# Mutations in a minibinder against a bacterial DUF1697 domain-containing protein

Target, a bacterial DUF1697 domain-containing protein: MQYIALLRGINVGGKRKVQMNLLRIAFEDAGFTNVRTYINSGNVLFETPETELAELVAVCDQLMVTTFGFSVRIAIVTADSLIAAVEQAPNWWGAAAGTSHNLIVAIAPKTAAELSEQLGPVKADYEQVAVTGQFVFWSAPVKTHGRTRWATIVKNKALYQWITIRNANTARKLAALAQD

Starting minibinder: SEDEALLDLFLEIIGNTDDLEEKKEIIQARMAEFRRRARRARGARRRMLRRLVRQLRRMLREVERQIRQ

Backbone model:
Amino acid sequence: MQYIALLRGINVGGKRKVQMNLLRIAFEDAGFTNVRTYINSGNVLFETPETELAELVAVCDQLMVTTFGFSVRIAIVTADSLIAAVEQAPNWWGAAAGTSHNLIVAIAPKTAAELSEQLGPVKADYEQVAVTGQFVFWSAPVKTHGRTRWATIVKNKALYQWITIRNANTARKLAALAQD
Amino acid sequence: SEDEALLDLFLEIIGNTDDLEEKKEIIQARMAEFRRRARRARGARRRMLRRLVRQLRRMLREVERQIRQ
Repeated sequence: MQYIALLRGINVGGKRKVQMNLLRIAFEDAGFTNVRTYINSGNVLFETPETELAELVAVCDQLMVTTFGFSVRIAIVTADSLIAAVEQAPNWWGAAAGTSHNLIVAIAPKTAAELSEQLGPVKADYEQVAVTGQFVFWSAPVKTHGRTRWATIVKNKALYQWITIRNANTARKLAALAQD
Repeated sequence: SEDEALLDLFLEIIGNTDDLEEKKEIIQARMAEFRRRARRARGARRRMLRRLVRQLRRMLREVERQIRQ
């Protein structure tokens, strides 16, 4: 089965440095196959017969500690789920200029629905949000981005630690790479 | 503060963007927003907002340097 690992908070501001070639090798050494990395935010495509998400999370956490010396929260999704999400994305996602278009990915064991419920109702005048599976499609004009409900997640570490974010262009590229 | 928290989220979004021209555009838009907020603010909040603009300006210069390479 093909998966995509989305690492949270690496290579930001010269901190938590992770070299992509070493990351690939670490995934290969852990027994994963067809391993590919994409850009410095840490997106890893890989294959394994393992289907238990909890086992994958444990293996990936250990390989990060062993290889880089620190834990990294990692969203793990099936490639098929990301492909489907991008194909079925709302028509407003990725469309308007002057708008920030993002895919928010829930990190197990939290779900996107749980995080959305705990965060509170969206501010429809300032943002467009759709919640599907592990994903939240989130678009907001840059000028009023700070007035959105979803921007407030940064004030709640109990929730914020359970997401990672990719812009729409990266999410689409990952889906395309998974189909190669 | 709310402005600082928003900058932290924005830094995560920038960190997850691979296209240098896209990064530049995003940073410039956020700088413009914080400049507007600073013009409406006074005292300590205005000083803090100007500090955030300076941080974004340093990031913009680094991105522009990378574009030239």

All structures and binding outcomes here were computed, and none was tested by experiment.

## L9M+R36Q

The binder mutations L9M, in helix 1, and R36Q, in helix 2, were expected to leave affinity about the same. L9 had packed against target V154 and I165, and methionine also reached W138, A151 and Y160, without evident benefit. R36 had only grazed target K143, so glutamine had little to lose. The starting design remained the parent sequence.

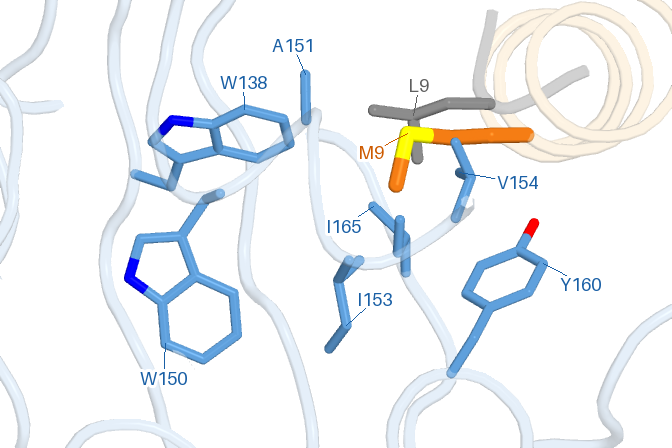
L9M near target W138, V154 and I165, with the old side chain gray, the new one orange and target residues blue. The close-ups each come from a single predicted structure, whose polar contacts are dashed; a bond that most other predictions lack is treated as absent in the text.

## L9F+E25R

Predicted affinity was essentially unchanged by L9F+E25R, and the variant was set aside. Phenylalanine covered the same hydrophobic patch as methionine, while R25, in helix 2, merely brushed target V142. Binder E22 lost its hydrogen bond to target N169. Leucine apparently supplied enough bulk already.

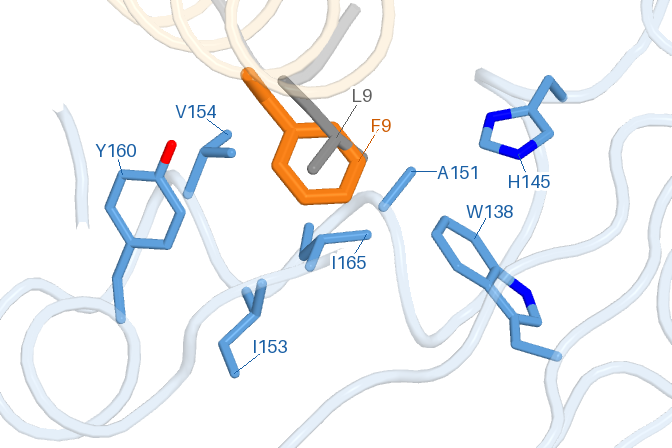
L9F among target W138, A151, V154, Y160 and I165.

## E12Q+N16S

The helix 1 pair E12Q+N16S was expected to enhance affinity greatly and entered the parent sequence. E12 had made only glancing contacts, whereas neutral Q12 hydrogen-bonded to target Y160, as binder D8 now did too. S16 gave up asparagine's hydrogen bonds to target S41, R166 and the I165 backbone, but bonded to the N167 backbone and stayed against R166. Binder I13 also gained packing on target I165. The shorter serine may have let the helix settle better, although neither mutation was tested alone.

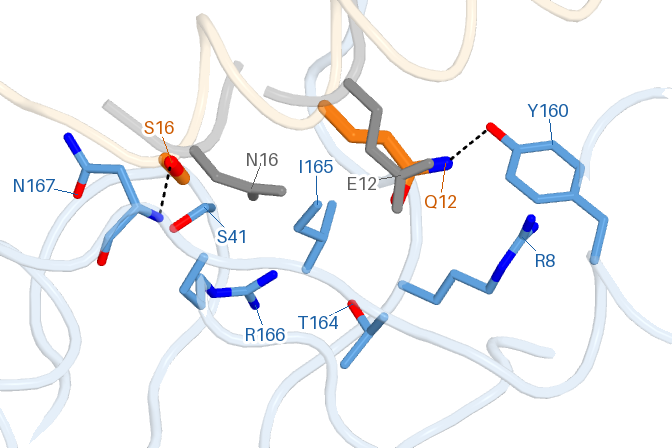
E12Q and N16S with target S41, Y160, R166 and N167.

## A29G+R30S

With A29G+R30S in helix 2, a large gain in affinity was predicted, and both mutations were kept. Glycine loosened the contact with target V142, and position 30 traded a hydrogen bond to the V142 backbone for one to target H145. Binder I13 gained packing on target W138, and binder R36 met target R147 despite their like charges. Smaller side chains may together have accommodated this target loop more easily.

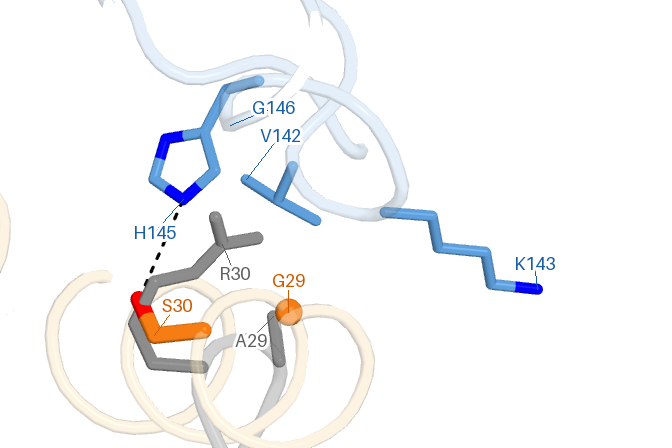
A29G and R30S beside target V142, K143, H145 and G146.

## D8L+Q12A

D8L+Q12A, in helix 1, was expected to reduce affinity and was dropped. Neither new side chain could hydrogen-bond to target Y160, and the backbone of binder L9 lost its bond to that tyrosine as well. The tyrosine hydroxyl probably needed polar partners, which faint nonpolar contacts could not replace.

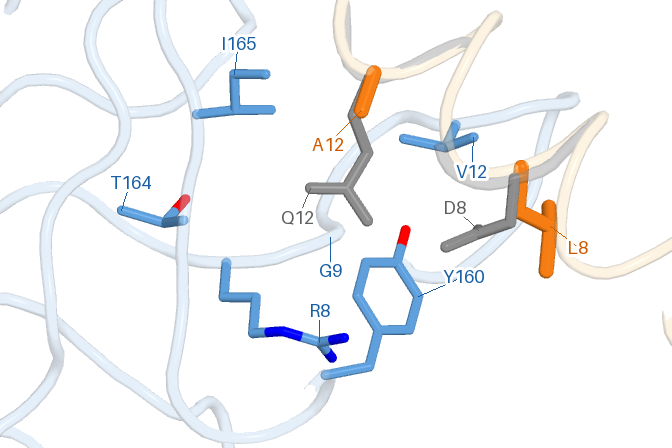
D8L and Q12A near target R8, V12, Y160 and I165.

## D18T+E25A

Combining D18T, in the binder's loop, with E25A, in helix 2, was expected to enhance affinity, and this variant became the parent sequence. Threonine packed on target I39 as aspartate had, and position 25 remained peripheral. Nearby, binder T17 gained a hydrogen bond to target N167, and binder Q12 packed on target I165. Removing charged groups may have lowered the cost of shedding water, but the mutations' contributions could not be separated.

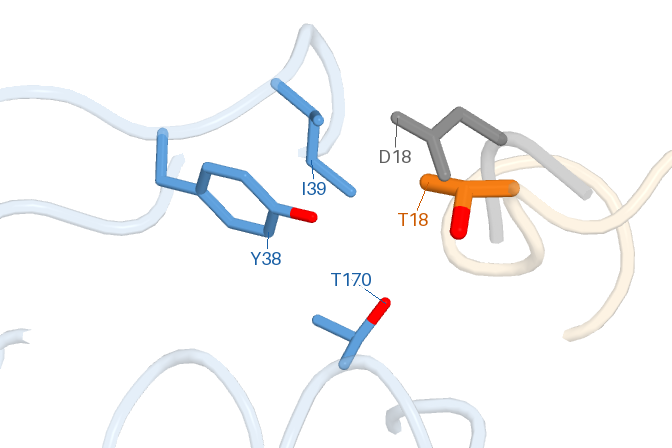
D18T with target Y38, I39 and T170.

## D8L+S16H

Modelled affinity fell sharply with D8L+S16H, so the parent sequence stood. L8 again forfeited the hydrogen bond to target Y160. H16 bonded to the target backbone at I165 and N167, but binder T17 lost its packing on N167 and binder E22 its hydrogen bond to it. The ring may have displaced these neighbors, though D8L could share responsibility.

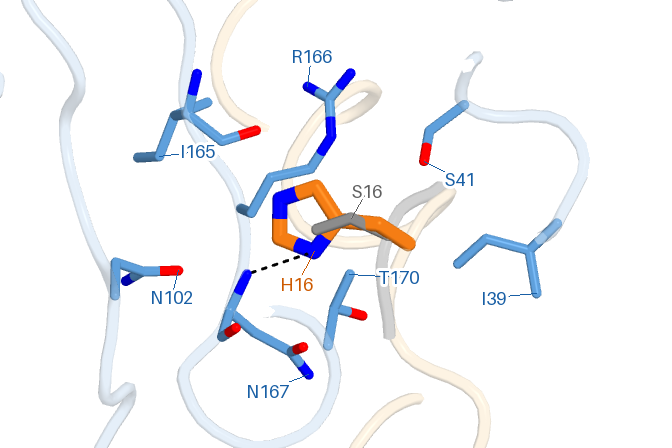
S16H among target S41, I165, R166, N167 and T170.

## S16R+S30R

S16R+S30R was expected to reduce affinity greatly and was rejected. The serines had hydrogen-bonded to the target's N167 backbone and H145, respectively, but the variant could not be placed reliably on the target. Since earlier designs had accommodated R30, crowding by the long, charged R16 was the likelier cause.

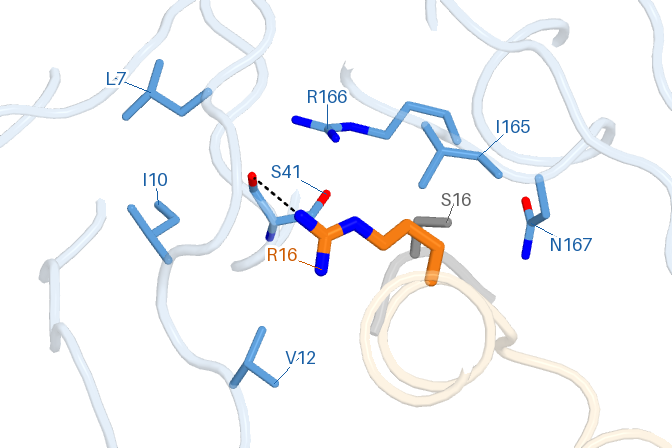
S16R near target S41, I165, R166 and N167.

## D8E+L9F

Little change in affinity was expected from D8E+L9F, which was not adopted. E8 preserved the hydrogen bond to target Y160 and added a salt bridge to target R8, while F9 extended to target W138, W150 and I153. Losses elsewhere may have offset these gains, including binder I13's packing on target I165 and binder E2's salt bridge to target K155.

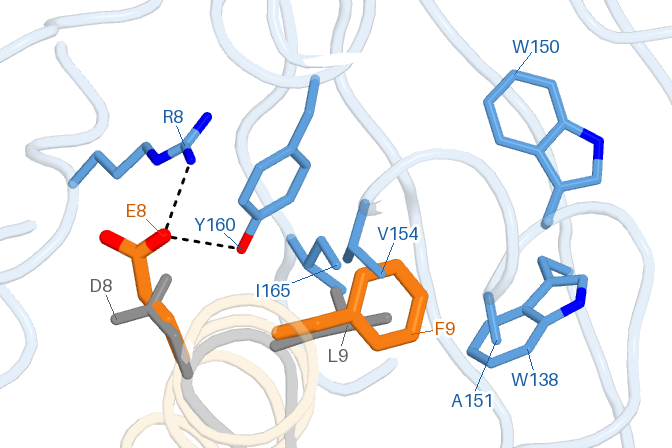
D8E and L9F with target R8, W138, V154 and Y160.

## A5F+Q12W

For A5F+Q12W, in helix 1, the prediction was a large loss of affinity, and neither mutation was kept. F5 reached beyond target V154 to K157, and W12 spread onto target R8, V12 and Y160. However, binder positions 8, 9 and 12 all lost their hydrogen bonds to Y160. The added aromatic bulk seemed to disrupt a polar arrangement worth more than the new packing.

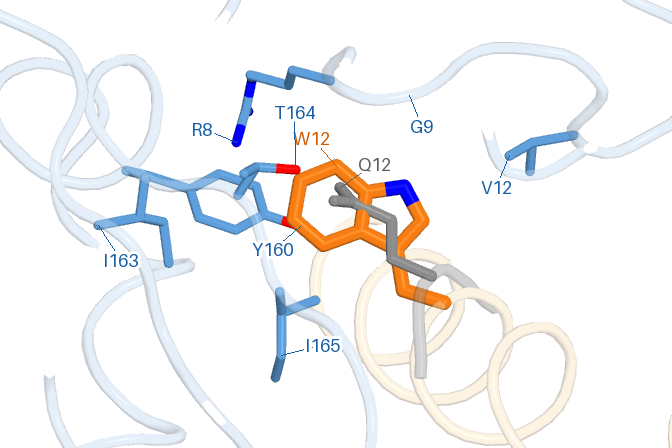
Q12W among target R8, G9, V12, Y160 and I165.

## Q28E+S30A

The helix 2 variant Q28E+S30A roughly matched the parent sequence in predicted affinity and did not replace it. Position 28 made no lasting target contact either way, and A30 lost serine's hydrogen bond to target H145. That bond thus appeared dispensable, suggesting that the earlier gain from A29G+R30S owed more to removing bulk or charge.

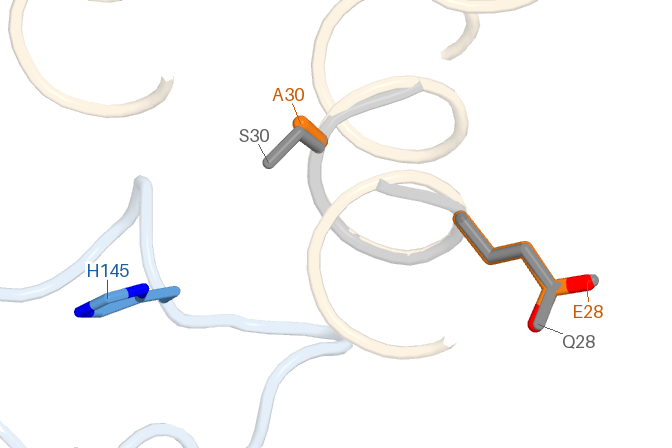
Q28E and S30A shown with target H145.

## E2Q+I13V

E2Q+I13V, in helix 1, was expected to have little effect on affinity and was set aside. Q2 still lay against target K155, without the salt bridge. V13 kept isoleucine's contact with target N102 but not those with W138 and I165. New packing of binder L9 on target W138 may have compensated.

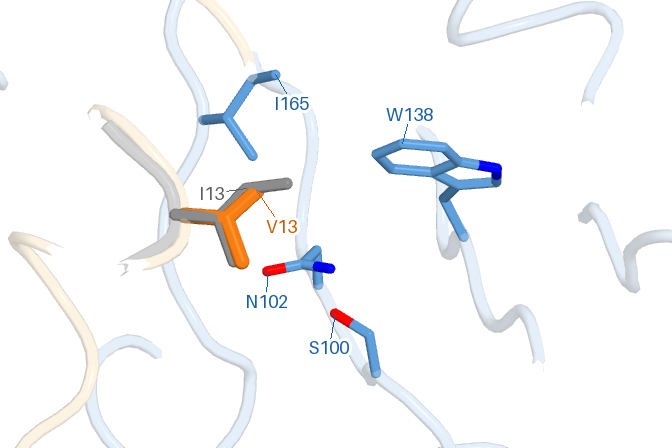
I13V beside target S100, N102, W138 and I165.

## L6R+R37K

Computed affinity held about level with L6R+R37K, leaving the parent sequence in place. In helix 1, position 6 exchanged packing on target V154 for a hydrogen bond to target H145. In helix 2, K37 lost only a slight contact with target G146. Neither position seemed to depend on its original side chain.

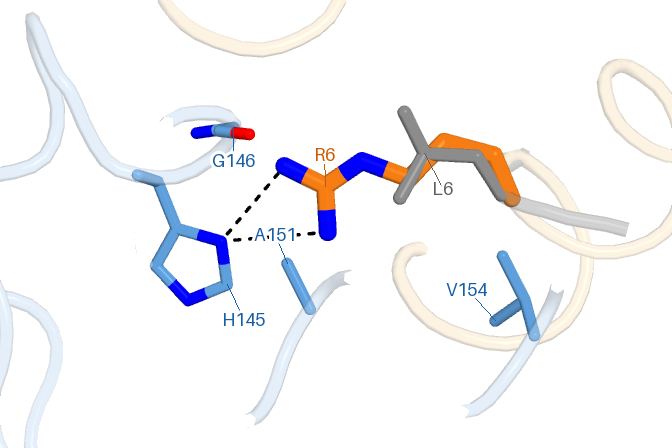
L6R near target H145, G146, A151 and V154.

## I13Y+E33Q

Together, I13Y in helix 1 and E33Q in helix 2 were expected to reduce affinity severely, and both were discarded. I13 had nestled against target N102, W138 and I165, and E33 against target G146. No dependable arrangement emerged for the variant, so its contacts could not explain the result. Tyrosine was plausibly too large for the site, although E33Q could not be ruled out.

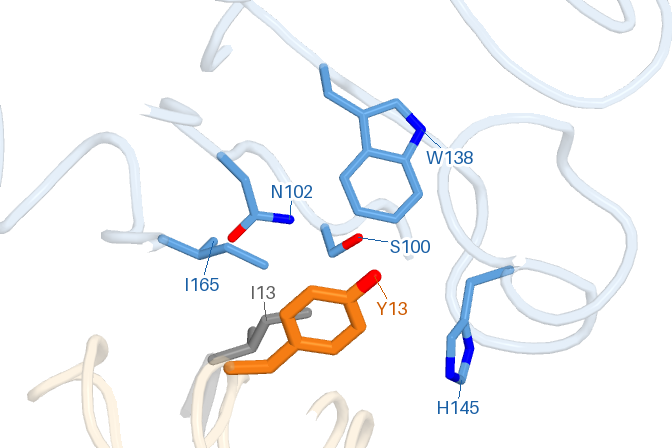
I13Y with target N102, W138, H145 and I165.

## S16T+Q28E

S16T+Q28E was predicted to be about neutral for affinity and was not carried forward. Threonine reproduced serine's packing on target R166 and its hydrogen bonds to the N167 backbone and T170, while E28 stayed out of the interface. The site apparently had room for an extra methyl group.

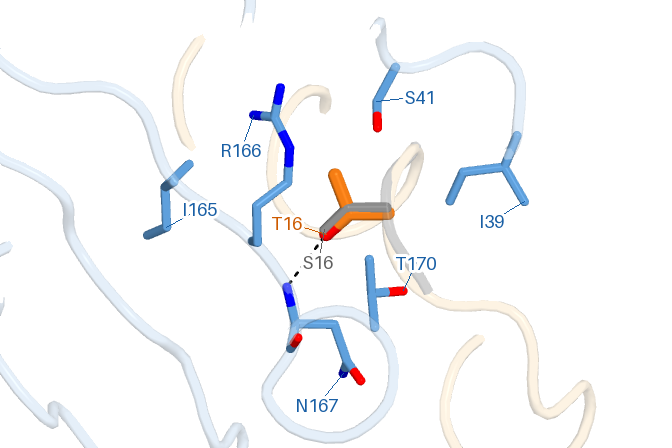
S16T among target S41, R166, N167 and T170.

## The resulting design

The best design carried E12Q+N16S+D18T+E25A+A29G+R30S and was expected to bind far more strongly than the starting minibinder.

Final sequence: SEDEALLDLFLQIIGSTTDLEEKKAIIQGSMAEFRRRARRARGARRRMLRRLVRQLRRMLREVERQIRQ

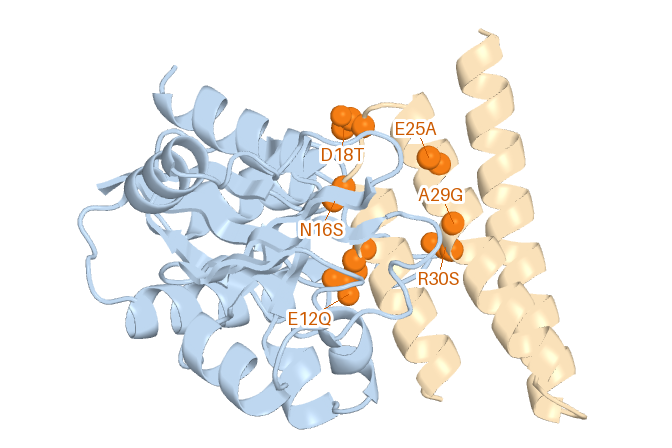
The final complex, with the target pale blue, the binder pale orange and side chains that differ from the start as orange spheres.

## What the predictions favored

The predictions favored an interface carried mainly by binder helix 1. Positions 8 and 12 were best as polar partners for target Y160, with aspartate or glutamate at 8 and glutamine at 12. Position 9 suited a hydrophobic side chain against target V154 and I165, and leucine sufficed. Position 13 accepted isoleucine or valine beside target N102, and position 16 a small hydroxyl residue, serine or threonine, at the target's N167 backbone.

Beyond that helix, the favored binder paired threonine at 18 with alanine at 25 and placed small residues at 29 and 30, facing the target's V142–H145 loop. The changes to avoid, each seen only in paired mutations, were those that stripped target Y160 of its hydrogen bonds or put bulky side chains at binder positions 12, 13 or 16.